Side-chain swaps in a minibinder against a Marinomonas DUF306 domain-containing protein

Target sequence: MKTLLIFSCLVFSALAQAKEMPSTELIQARLDASGLTKVGQWNDSQDGISQRIDGGTIVITKDGFAAAMELVETSDSELELSFLKANNVCVSGALESIDMAQHTTLRQSMRKSFNSSLTAYENRATTSAWGYQFKTELAKHNGSTLAICGLR

Starting binder sequence: SREEARATIRFYAEAARAAKDTDPEAFRRLYTALLYFYLDRASDRGAFEEVKAILYELDPEEFERFQKRLLKRLKRAIRR

All structures and shifts in binding described here come from computation, not from experiment.

1. The first variant made the swaps S43A+L71F in the starting binder. S43, in a loop, had only grazed target K85 and N88, while L71 in helix 4 had rested against target D76. The variant was predicted to bind more weakly. No reliable model of the complex emerged, so crowding by the larger phenylalanine was only one possible cause.

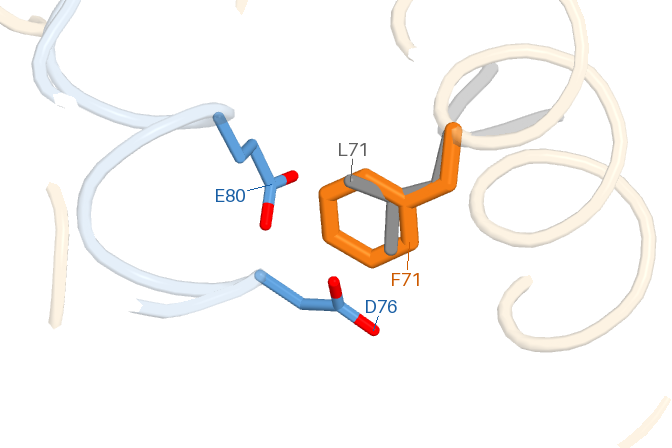
Binder swap L71F beside target D76 and E80, with the old side chain in gray, the new one in orange and target residues in blue. In every panel, a dashed line is a polar contact in that particular model; the discussion ignores those that don't recur across predictions.

2. K52Y+R80I replaced two positive binder residues. K52 in helix 3 had brushed target S77 and E80, and the terminal R80 had hydrogen-bonded to the backbone of target A120 and touched N123. Together the swaps were expected to reduce affinity. The binder could not be placed with confidence, but an isoleucine side chain cannot donate a hydrogen bond, which may have contributed.

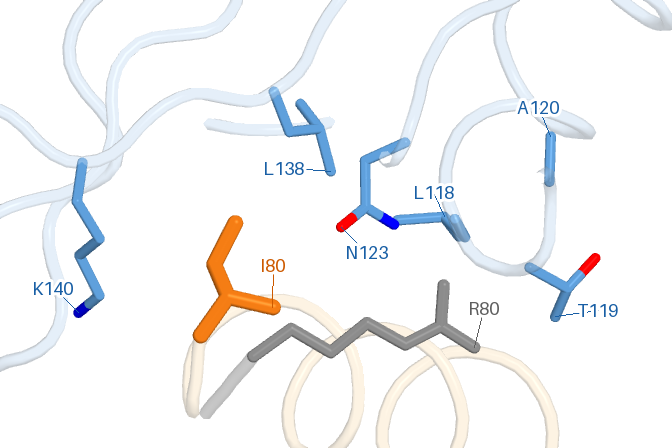
Binder swap R80I near target L118, A120 and N123.

3. S43N+F48L changed the loop serine near target K85 and N88, along with a helix 3 phenylalanine that had lain against target E80, L81 and L84. Predicted binding stayed about the same, and the swaps were not kept. N43 met target N88, while L48 held on to target L81 and L84 but not E80. Leucine apparently preserved the hydrophobic part of the ring's job.

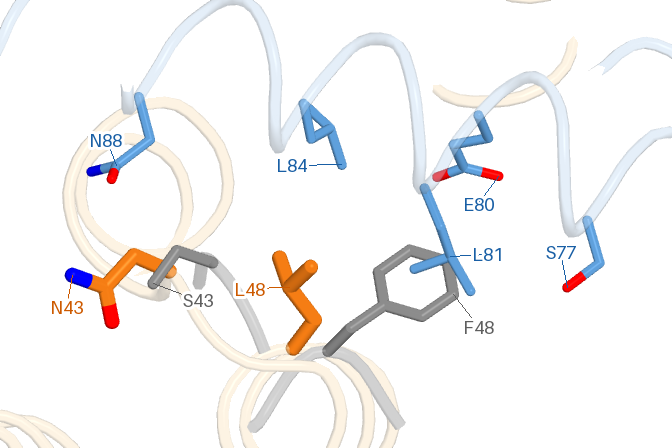
Binder swaps S43N+F48L with target E80, L81, L84 and N88.

4. In Y36N+R41L, the helix 2 tyrosine had leaned on target R111, and the loop arginine had just reached target N88. The pair was expected to leave affinity essentially unchanged and was set aside. N36 only skimmed target Q108 and R111, and L41 made no lasting contact, suggesting that the aromatic ring was dispensable.

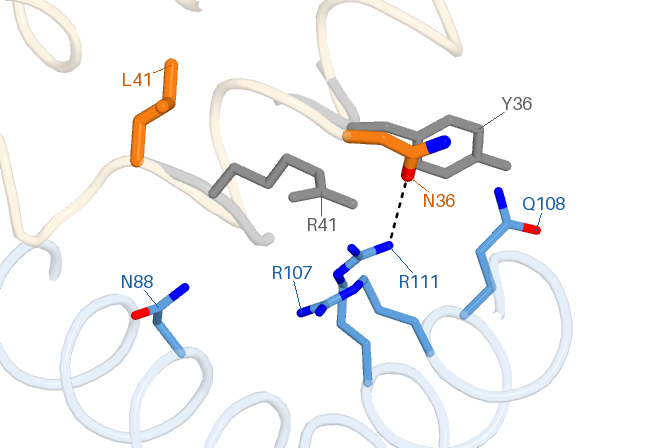
Binder swaps Y36N+R41L with target N88, Q108 and R111.

5. F48I+A77R altered binder F48, which had covered target E80, L81 and L84, and A77 in helix 4, which had sat against target L118. This was a far poorer predicted binder, with no dependable bound structure. A long, charged arginine may have fitted badly beside the target leucine, or the branched isoleucine may have been the wrong shape for position 48.

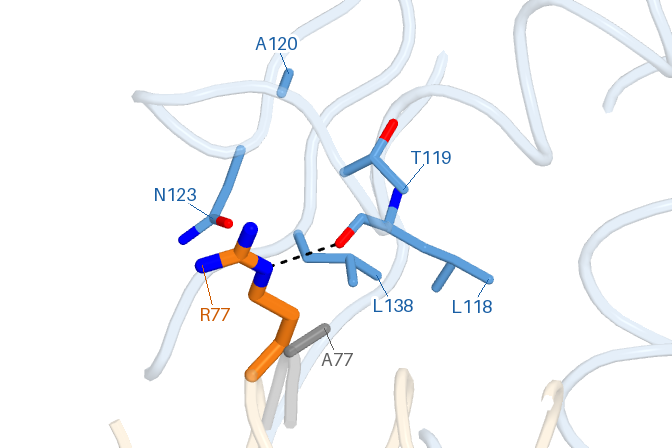
Binder swap A77R near target L118, N123 and L138.

6. R28A+R45P removed two binder arginines. R28 in helix 2 had no stable contact with the target, whereas R45 in helix 3 had formed a salt bridge with target E78. The variant was predicted to bind about as tightly as the start and was not adopted. Neither new residue engaged the target, so the bridge probably contributed little, as is common for charge pairs exposed to water.

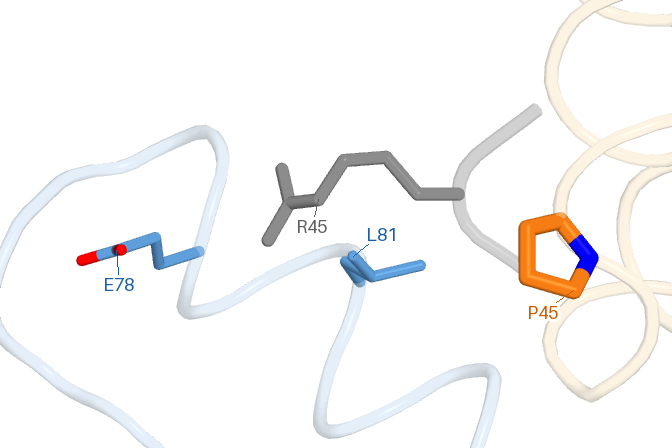
Binder swap R45P near target E78 and L81.

7. R45N+Q67R+L71K changed three residues facing acidic target side chains. R45 had paired with target E78, and in helix 4, Q67 had hydrogen-bonded to target E80 and L71 had touched target D76. The combination was predicted to weaken binding, leaving the start as the best design so far. N45 lost its partner, but R67 and K71 formed salt bridges with target E80 and D76, respectively. Those bridges may not have repaid the cost of stripping water from the new charges.

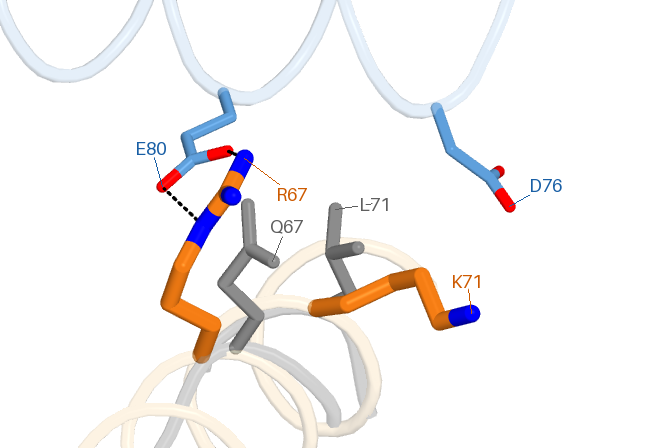
Binder swaps Q67R+L71K with target D76 and E80.

8. S43L+L74I+I78V combined one loop swap with two in helix 4. S43 had lightly touched target K85 and N88, and L74 had nestled among target L79, F83 and L118. I78 had contacted target E73 and T145, with a backbone hydrogen bond to K140. The variant was predicted to bind far more tightly and became the best design so far. I74 and V78 kept their predecessors' partners, while L43 settled against target K85, N88 and V89. Binder L39, R41 and A42 also gained backbone hydrogen bonds to target N88. The leucine plausibly seated the loop against the target helix, although no variant separated its effect from those of the other swaps.

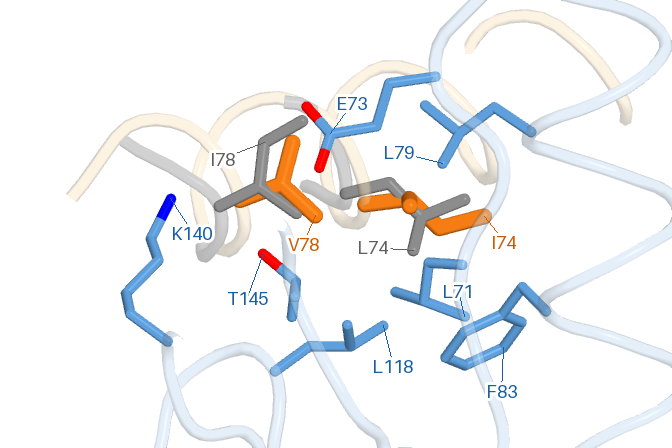
Binder swaps L74I+I78V with target E73, L79, F83, L118, K140 and T145.

9. L39Q+R41V+A77G was built on that new design. L39 in helix 2 had touched target R111, both it and R41 had made backbone hydrogen bonds to target N88, and A77 had met target L118. Expected affinity hardly moved, and the swaps were dropped. Q39 kept its backbone bond and reached target L84, but binder positions 41 and 42 lost their bonds, and helix 4 loosened around target L118. New contacts from binder L70 to target E80 and from binder R80 to target T119 may have compensated.

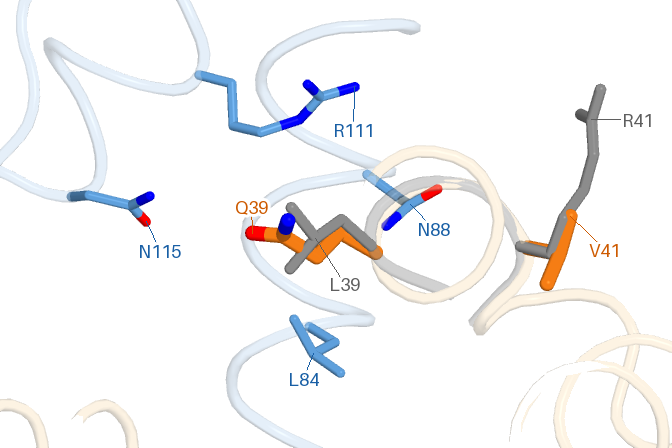
Binder swaps L39Q+R41V with target L84, N88 and R111.

10. Y38T+A42V+F48Q replaced three binder residues that had all touched target L84. Y38 in helix 2 had also hydrogen-bonded to target E80, loop residue A42 had engaged target K85 and N88, and F48 had contacted target L81. These swaps were expected to reduce affinity sharply, and the binder's position became uncertain. A smaller residue at 38 and a polar one at 48 likely removed hydrophobic cover from the target leucines, while valine may have crowded the loop.

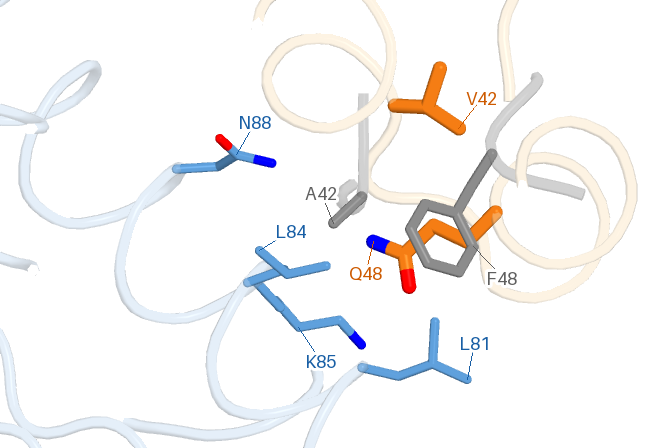
Binder swaps A42V+F48Q with target L81, L84, K85 and N88.

11. Y36N+R45P brought together two swaps seen earlier. In the best design so far, Y36 had lain against target R111 and R45 against target L81. The pair was predicted to strengthen binding and was carried forward. N36 now hydrogen-bonded to target R111, and P45 made no persistent contact. The new bond may have helped, as may stiffening by proline near the start of helix 3. Both swaps had appeared in neutral variants of the starting binder, so their value seemed to depend on the surrounding sequence.

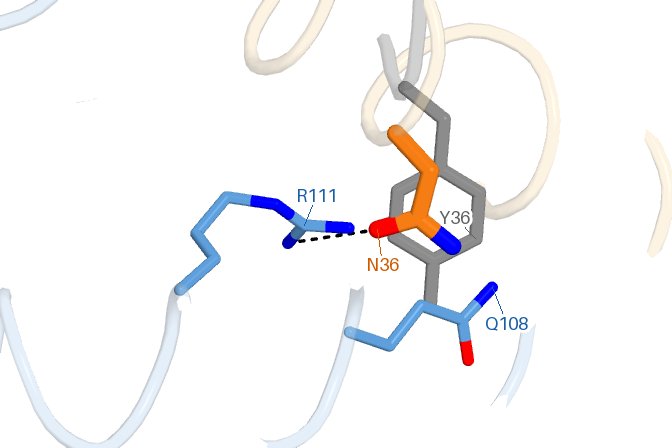
Binder swap Y36N with target Q108 and R111.

12. L39Q+I74V changed L39, which had touched target R111 and bonded through its backbone to target N88, and I74, which had sat among target L79, F83 and L118. The result was neither a better nor a poorer predicted binder and was not retained. Q39 added contact with target L84, V74 kept the same partners, and binder L70 met target F83. Either both swaps mattered little or their effects cancelled.

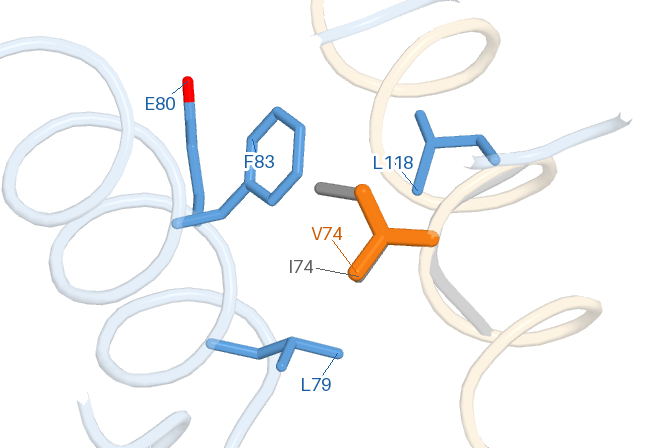
Binder swap I74V with target L79, F83 and L118.

13. L43F+L71P exchanged two binder leucines. L43 had fitted against target K85, N88 and V89, and L71 against target D76 and E80. The variant was predicted to bind much more weakly and gave no trustworthy complex. Proline lacks the backbone NH needed within a helix and probably distorted helix 4, though the bulkier ring at 43 could also have interfered.

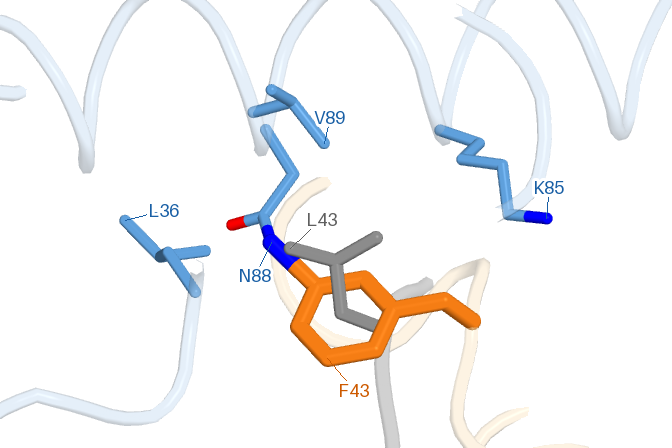
Binder swap L43F near target K85, N88 and V89.

14. D40Y+V78R+R79E spanned helices 2 and 4. D40 had formed a salt bridge with target R111, V78 had touched target E73 and T145 with a backbone bond to K140, and R79 had grazed that same lysine. The swaps were predicted to weaken binding greatly. New contacts could not be assigned reliably. Loss of the acidic partner for target R111 and a long arginine in place of compact valine were both plausible causes.

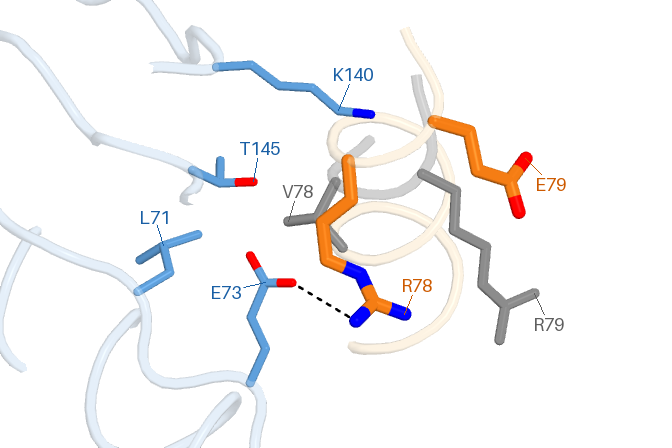
Binder swaps V78R+R79E with target E73, K140 and T145.

15. A18R+L39Q paired a swap in helix 1, where A18 had made no steady target contact, with one at L39, which had engaged target N88 and R111. This variant was expected to enhance affinity and became the best design so far. R18 stayed off the interface, Q39 kept the leucine's partners and added target L84, and binder L70 met target F83. Glutamine may suit this mixed polar and hydrophobic patch, but variant 12 had gained those contacts without benefit, so they did not explain the result.

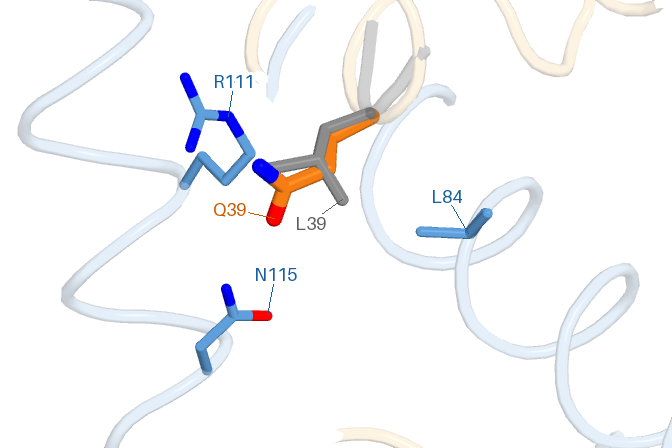
Binder swap L39Q with target L84, R111 and N115.

16. Q39F+D40L+V78N changed the polarity of three binder positions. Q39 had contacted target L84, N88 and R111, and D40 had touched target R107 and paired with R111. V78 had engaged target E73, K140 and T145. The variant was a much poorer predicted binder, with no convincing bound arrangement. Hydrophobic side chains probably suited the target arginines badly, though the asparagine could have shared the blame. As in variant 14, positions 40 and 78 changed together, so their effects could not be separated.

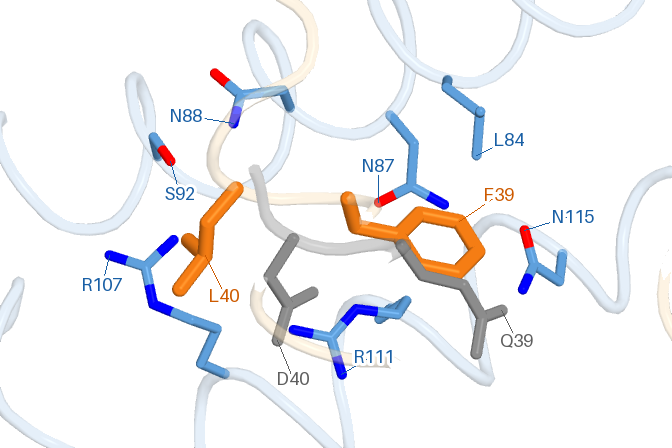
Binder swaps Q39F+D40L with target L84, N88, R107 and R111.

The best design overall was variant 15, which carried A18R+Y36N+L39Q+S43L+R45P+L74I+I78V. It was predicted to bind far more tightly than the start, and its interface was modelled with confidence.

Final binder sequence: SREEARATIRFYAEAARRAKDTDPEAFRRLYTALLNFYQDRALDPGAFEEVKAILYELDPEEFERFQKRLLKRIKRAVRR

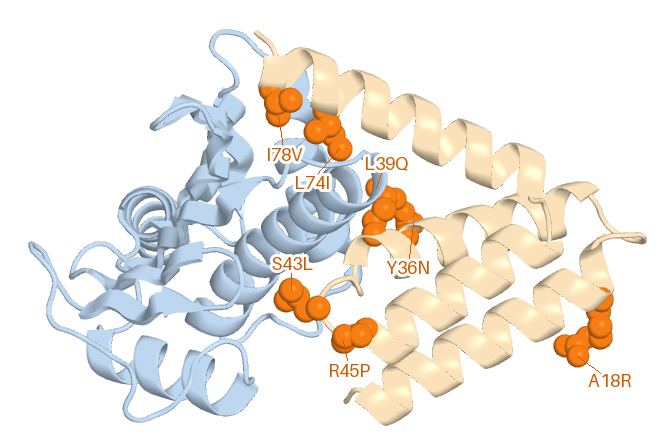
The whole final complex, with the target in pale blue, the binder in pale orange and side chains that differ from the start as orange spheres.

Against this target, the predictions favored hydrophobic contact bordered by polar bonds. In the binder's loop, that meant leucine at 43 against target K85, N88 and V89, a small alanine at 42, and backbone hydrogen bonds to target N88. Binder Y38 and F48 covered target L84, and leucine also appeared tolerable at 48. Around target R111, the favored binder residues were polar N36 and Q39 and acidic D40, while binder Y38 and Q67 supplied hydrogen bonds to target E80.

Along binder helix 4, the predictions favored aliphatic side chains at 70, 71, 74 and 77 facing target L79, F83 and L118, a compact valine at 78, and lysine at 75 opposite target D76. They disfavored variants that put proline within this helix, arginine at 77 or 78, phenylalanine at 43 or 71, or new positive charges at 67 and 71. The same held for variants that removed binder D40 or stripped the cover from target L84. Because every swap came with others, these preferences were inferred from combinations and remained tentative for any single position.